Student: How does this nanobody sit on its target, a DUF2007 domain-containing protein from Desulforamulus?

Target: MFCPKCKCEYREGFTVCADCKIQLVDELQEEIPQNKEYIQYVYIMSSLNPGEITFIKSILESENITYYIKGENNLYTPLTEPARVMVSKEQAELVKVLLREL

Starting design: QVQLVESGGGSVQAGGSLRLSCAASGQTSSIRGMGWFRQAPGKEREGVAALIVSTGRTYYADSVKGRFTVSLDNAKNTVYLQMNSLKPEDTALYYCAALMRLNYDDDYFEFEAYWGQGTQVTVSA

The predicted pose of the binder on its target:
Amino acid sequence: MFCPKCKCEYREGFTVCADCKIQLVDELQEEIPQNKEYIQYVYIMSSLNPGEITFIKSILESENITYYIKGENNLYTPLTEPARVMVSKEQAELVKVLLREL
Amino acid sequence: QVQLVESGGGSVQAGGSLRLSCAASGQTSSIRGMGWFRQAPGKEREGVAALIVSTGRTYYADSVKGRFTVSLDNAKNTVYLQMNSLKPEDTALYYCAALMRLNYDDDYFEFEAYWGQGTQVTVSA
Repeated sequence: MFCPKCKCEYREGFTVCADCKIQLVDELQEEIPQNKEYIQYVYIMSSLNPGEITFIKSILESENITYYIKGENNLYTPLTEPARVMVSKEQAELVKVLLREL
Repeated sequence: QVQLVESGGGSVQAGGSLRLSCAASGQTSSIRGMGWFRQAPGKEREGVAALIVSTGRTYYADSVKGRFTVSLDNAKNTVYLQMNSLKPEDTALYYCAALMRLNYDDDYFEFEAYWGQGTQVTVSA
């Protein structure tokens, strides 16, 4: 669950952003600029393992998947949260198919 | 537990070729993907090529497409990287990796990665 204003992620069971006092949404939506396209991202998987993240990145890049790794620097500190693979909403089902083949 | 041992690295002049091998041992039936990664001094480790064991589908970094070929010999549990038309920028420590899936939920993906020790590839101008 996400706050659409501050973009903070909340675990299941939360319905309101504590800071912004607005209703959480299942997926973030971004506005599209006039000369650029904002990309809506969705969650695919989490990992505490830098090796796993590196392997998944190589597959995504090879397929020209638009992605980012949320919290990637967590992998290099005493971890309380894993890194999260976020991919464009448009390509999310393709990515899930690729990962299911694994 | 899986152990990976790379071989085939060495020195070659630009335009040359090398073939890397990665032999897997242990619980190899659990391997779902295998790949090659590289790390040059002062740079992050980057993906070079990967292969999905169940389908044989291959993936390549843009910088190596058309020059490198990844393949798998299931009988020997060995993945290969054929590197042709080598360039000085291909100089790096090359690692083999194996990816094992820890569950089979369609919407919850969890993997474990195993890595070899690496084999050095040096390409001189």

Tutor: Every structure and binding outcome here is a model's prediction, not a measurement. Numbering is sequential along each chain, not by an antibody scheme. The binder's framework residue Phe37 and CDR3 residue Leu99 lie against the target's helical Phe55. Further along CDR3, Phe109 and Phe111 cover the target's Met45 and Leu99, while CDR2 reaches the target's Glu63 and Glu101.

Student: With Gly35Phe and Phe109Tyr, is binding tighter or looser than at the start?

Tutor: Looser, by prediction, with no reliable pose. The binder's Gly35, in CDR1, only grazes the target's Phe55 and may lack room for a ring. Tyrosine at 109 adds a hydroxyl near the target's greasy Met45 and Leu99. Either could be responsible.

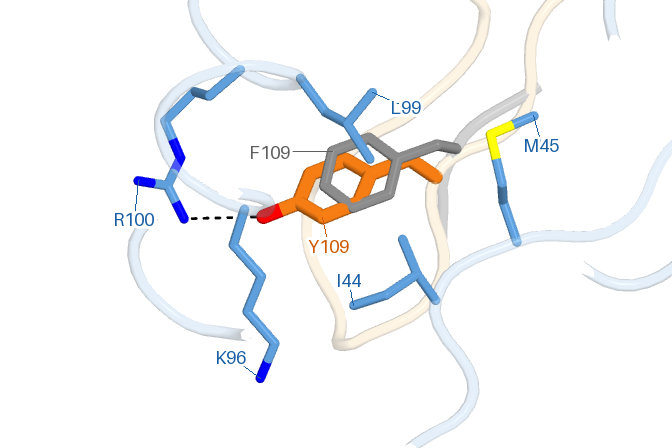
Phe109Tyr near the target's Met45, Lys96, Leu99 and Arg100, with the old side chain gray, the new one orange and target residues blue. Each close-up shows one of several predicted models, with close polar atoms joined by dashes; a bond that most other predictions lack is treated as absent in the text.

Student: Do Arg57His, Tyr59Arg and Leu99Ser make a better binder?

Tutor: No, a poorer one in the model, and its placement is uncertain. The swaps remove the arginine paired with the target's Glu63, the ring lying on its Ile59, and the leucine against its Phe55 and Leu102. Their costs can't be separated.

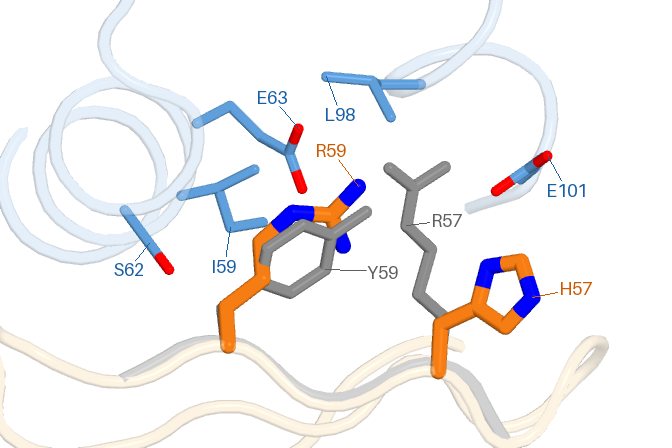
Tyr59Arg and Arg57His laid onto the earlier pose, near the target's Ile59, Ser62 and Glu63.

Student: Any binding benefit from Ala113Val?

Tutor: Yes, a predicted benefit. In CDR3, alanine touches only the target's Gly51, whereas valine also reaches Glu52 and Phe55. Glycine leaves a helix surface open, and the branched side chain probably fills that space. This design becomes the incumbent, the best so far.

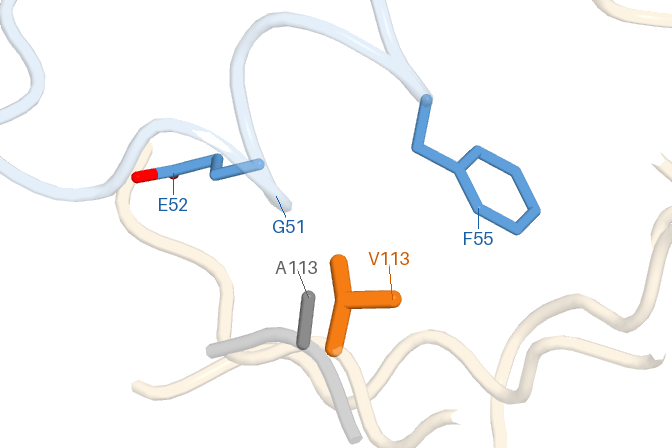
Ala113Val beside the target's Gly51, Glu52 and Phe55.

Student: Where do Ile52Thr and Glu110Tyr belong: stronger, weaker or unchanged?

Tutor: Stronger, as computed, so both carry forward. In CDR2, isoleucine rests on the target's Leu102, and the smaller, polar threonine meets Glu101 too. The binder's position 110 just brushes the target's Glu52 either way, though losing an acid might ease repulsion. Neither swap can claim the gain alone.

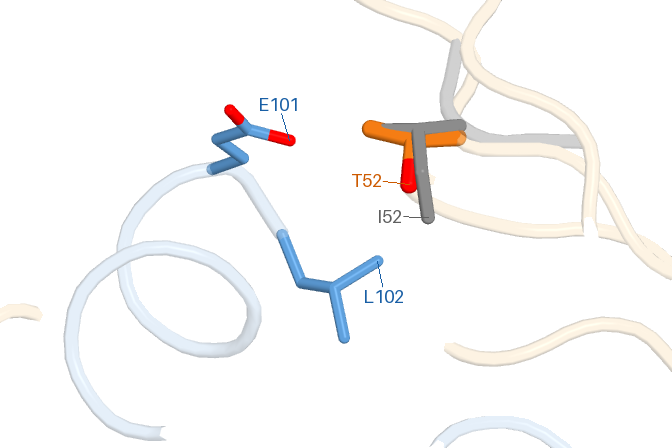
Ile52Thr beside the target's Glu101 and Leu102.

Student: Tighter or looser with Gly33Ala, Tyr110Glu and Val113Ala?

Tutor: Neither; predicted affinity roughly matches the incumbent, which stays. The new methyl at 33, in CDR1, settles on the target's Phe55, while shrinking 113 gives up contact with that ring. These may offset each other. Position 110 remains peripheral.

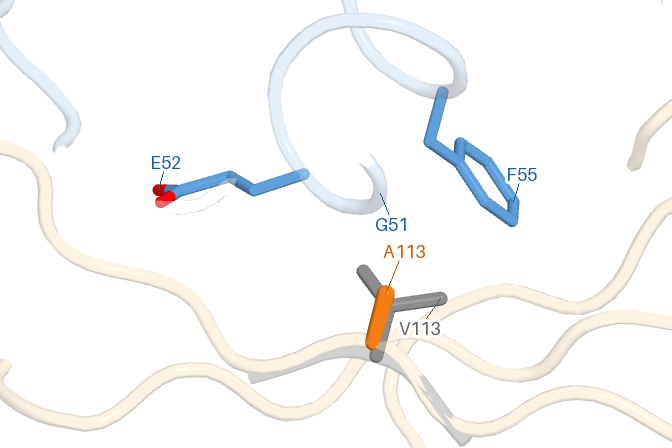
Val113Ala beside the target's Gly51, Glu52 and Phe55.

Student: Is the design with Gly35Asp and Leu99Phe a better binder?

Tutor: No, it is predicted to be far poorer, without a dependable pose. Aspartate puts a charge near the target's hydrophobic Phe55, and phenylalanine may be too bulky where leucine fits against the target's Phe55 and Leu102.

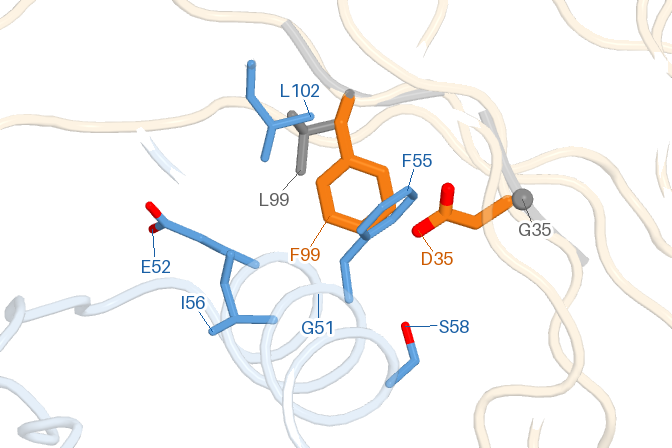
Leu99Phe and Gly35Asp laid onto the earlier pose, near the target's Glu52, Phe55 and Leu102.

Student: Does binding benefit from Ser54Tyr?

Tutor: No, it's a predicted liability. This CDR2 serine hydrogen-bonds to the backbone of the target's Glu101, while tyrosine finds no lasting contact. The binder's Arg32 and Thr55 lose Glu101 too. Tyrosine's hydroxyl presumably sits too far out to substitute.

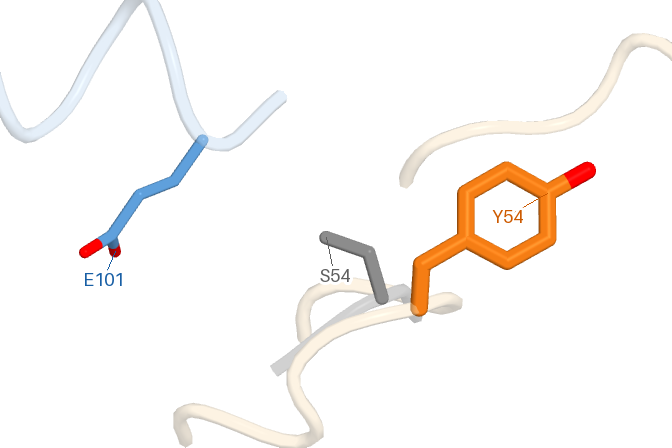
Ser54Tyr beside the target's Glu101.

Student: How would you sort Gly35Trp with Phe109Ile?

Tutor: Much weaker, the model says, and it cannot place the binder confidently. Isoleucine lacks the flat ring that spans the target's Met45, Lys96, Leu99 and Arg100, and tryptophan may crowd its Phe55. Every swap at 35 has had a companion, so blame stays uncertain.

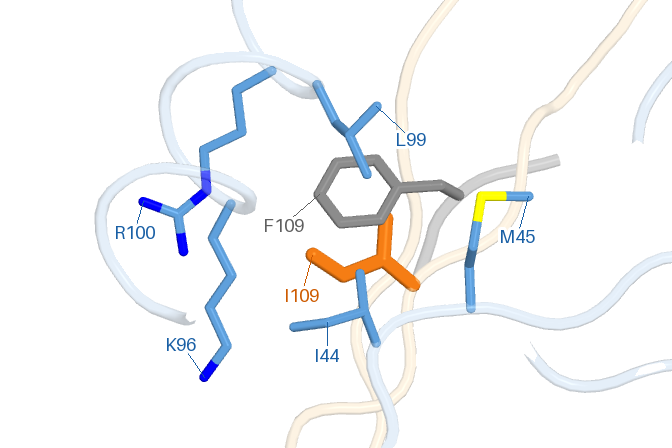
Phe109Ile near the target's Met45, Lys96, Leu99 and Arg100.

Student: Do Arg57Thr and Tyr110Lys tighten or loosen binding?

Tutor: They loosen it greatly in the prediction, leaving no clear pose. The incumbent's Arg57 lies along the target's Leu98 and forms a salt bridge with its Glu101. Threonine has neither the reach nor the charge. That seems the likelier cause, since 110 hardly meets the target, but lysine isn't cleared.

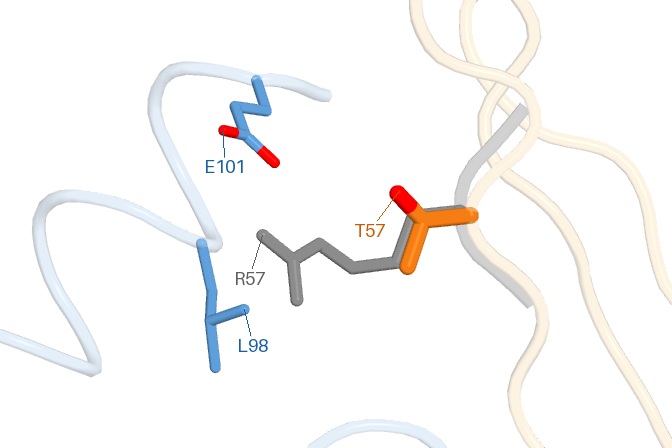
Arg57Thr near the target's Leu98 and Glu101.

Student: Does Thr52Asn give a better binder?

Tutor: No, a poorer one by prediction. Asparagine keeps contact with the target's Leu102 and hydrogen-bonds to its Glu101 backbone. But the binder's Ser54 loses its bond to that backbone, and Arg57 loses its salt bridge. The new bond apparently costs more than it brings.

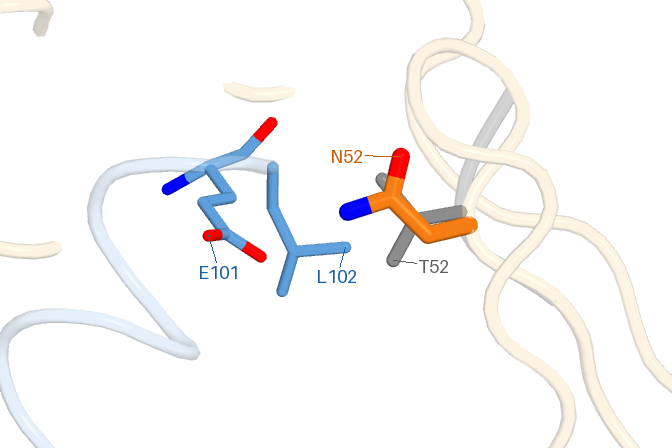
Thr52Asn beside the target's Glu101 and Leu102.

Student: Any benefit from Thr52Trp?

Tutor: None; it's a large predicted liability, and no convincing pose emerges. Threonine tucks against the target's Glu101 and Leu102, where a double ring probably cannot fit.

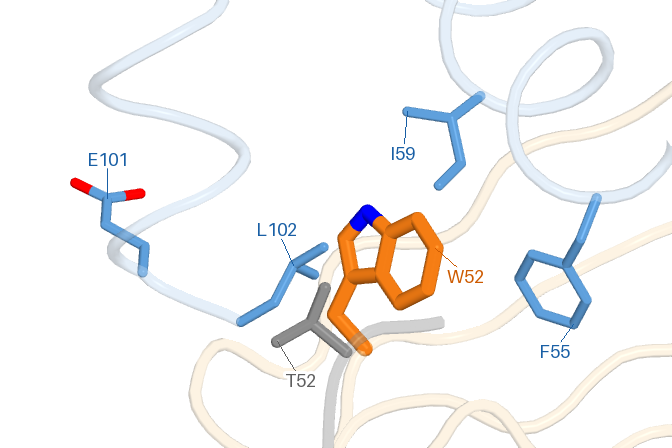
Thr52Trp near the target's Phe55, Ile59, Glu101 and Leu102.

Student: Stronger, weaker or unchanged with Arg101Leu and Asp106Ala?

Tutor: Far weaker, as modelled, with the pose unresolved. In CDR3, Arg101 rests on the target's final residue, Leu102, and Asp106 lies against the target's Arg100, with a backbone hydrogen bond. Alanine could keep such a bond, so lost charges or an altered loop shape may matter more.

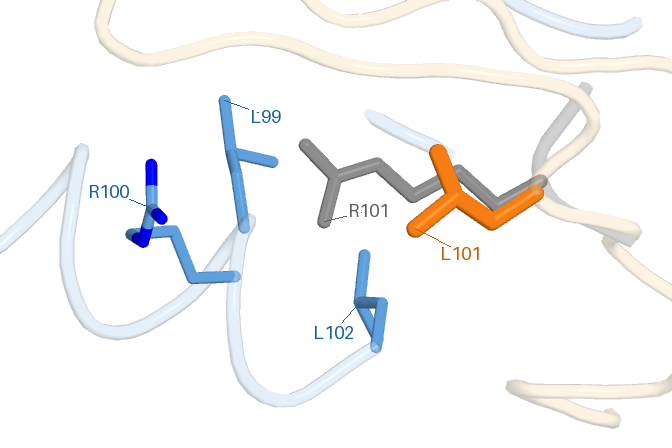
Arg101Leu near the target's Leu99, Arg100 and Leu102.

Student: Is Tyr59Trp tighter or looser?

Tutor: Much looser, by prediction, and not reliably placed. This CDR2 tyrosine nestles among the target's Ile59, Ser62, Glu63 and Leu98. Tryptophan is aromatic too, so together with the earlier arginine design, this suggests the site needs tyrosine's particular shape or hydroxyl.

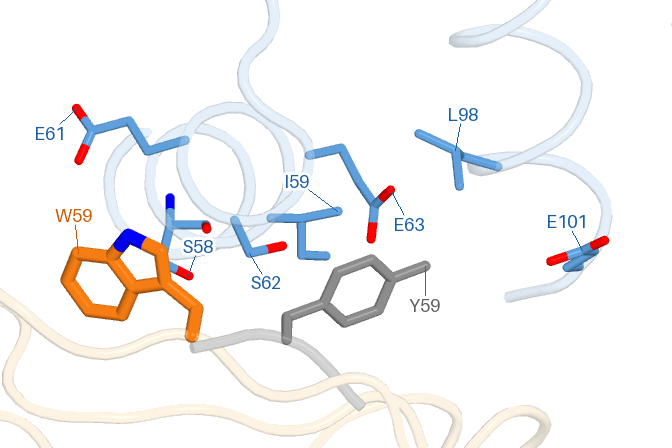
Tyr59Trp near the target's Ile59, Ser62, Glu63 and Leu98.

Student: Do Gly33Ala, Thr55Ser and Tyr108Asp make a better binder?

Tutor: Yes, a better one in the model, and it becomes the incumbent. Alanine again turns a glancing contact with the target's Phe55 into real packing, now with the binder's Val113 present. In CDR2, serine hydrogen-bonds to the target's Glu101, which threonine merely leans on. Position 108, in CDR3, makes no lasting contact before or after, so contacts don't explain its role. The credit belongs to the set.

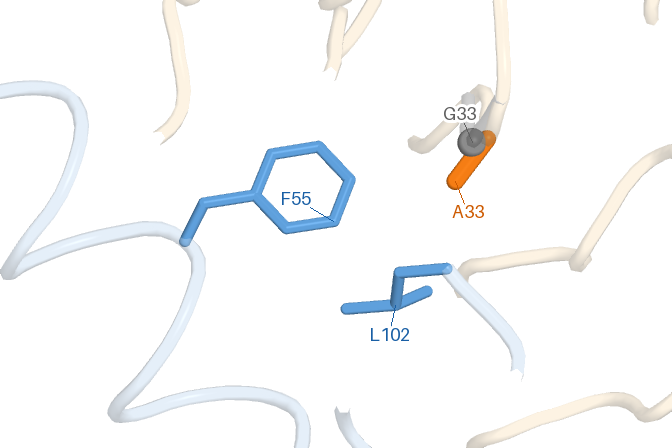
Gly33Ala beside the target's Phe55 and Leu102.

Student: Does Phe111Asp benefit binding?

Tutor: No, the predicted harm is large. Phenylalanine covers the target's Met45, Ile56 and Leu102, and its backbone hydrogen-bonds to the target's Glu52. Aspartate loses those contacts and sets a negative charge beside that glutamate. Lost hydrophobic burial and repulsion probably both contribute.

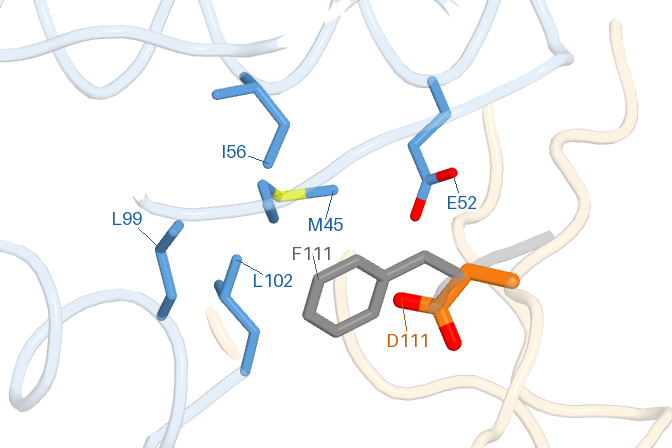
Phe111Asp near the target's Met45, Glu52, Ile56 and Leu102.

Student: And which bin for Arg57Gln?

Tutor: Much weaker, as computed. In this incumbent, Arg57 pairs with the target's Glu63 and lies on its Leu98. Neutral glutamine scarcely reaches Glu63, and the binder's Tyr59 loses Leu98 as well. Like the histidine and threonine designs, this suggests a need for a long, positive side chain.

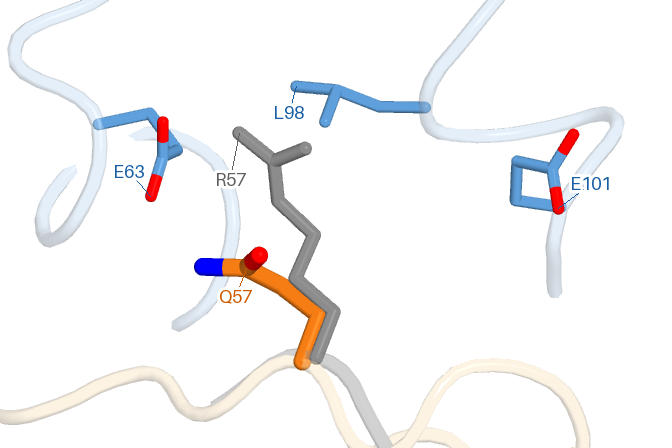
Arg57Gln near the target's Glu63, Leu98 and Glu101.

Student: Which design is best overall?

Tutor: The one carrying Gly33Ala, Ile52Thr, Thr55Ser, Tyr108Asp, Glu110Tyr and Ala113Val. It is predicted to bind far better than the start, with moderate confidence in its interface.

Final design: QVQLVESGGGSVQAGGSLRLSCAASGQTSSIRAMGWFRQAPGKEREGVAALTVSSGRTYYADSVKGRFTVSLDNAKNTVYLQMNSLKPEDTALYYCAALMRLNYDDDDFYFEVYWGQGTQVTVSA

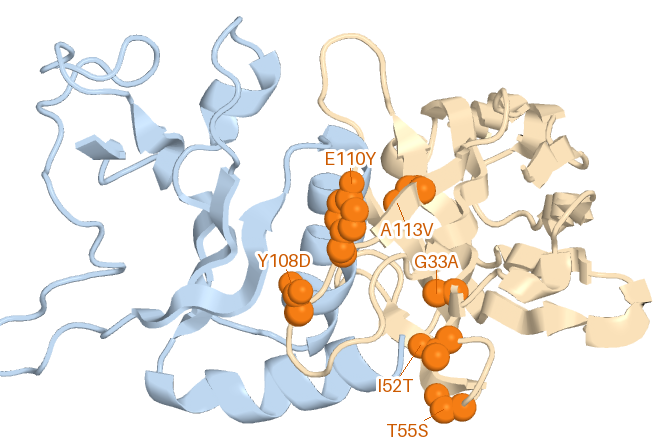
The whole final complex, target pale blue and binder pale orange, with side chains that differ from the start as orange spheres.

Student: So what does this target want from a binder?

Tutor: The predictions favor close hydrophobic cover of the target's Phe55, supplied by the binder's Ala33, Phe37, Leu99 and Val113, and phenylalanines at 109 and 111 over the target's Met45. In CDR2, they favor arginine at 57 near the target's Glu63 and Glu101, tyrosine at 59, and small hydroxyl-bearing residues at 52, 54 and 55 around the target's Glu101.

They disfavor bulky rings at the binder's 52 and 54, tryptophan at 59, glutamine at 57 and an acid at 111. Keeping the binder's Gly35, Leu99, Arg101, Asp106 and Phe109 also looks prudent, though that evidence comes only from combined swaps.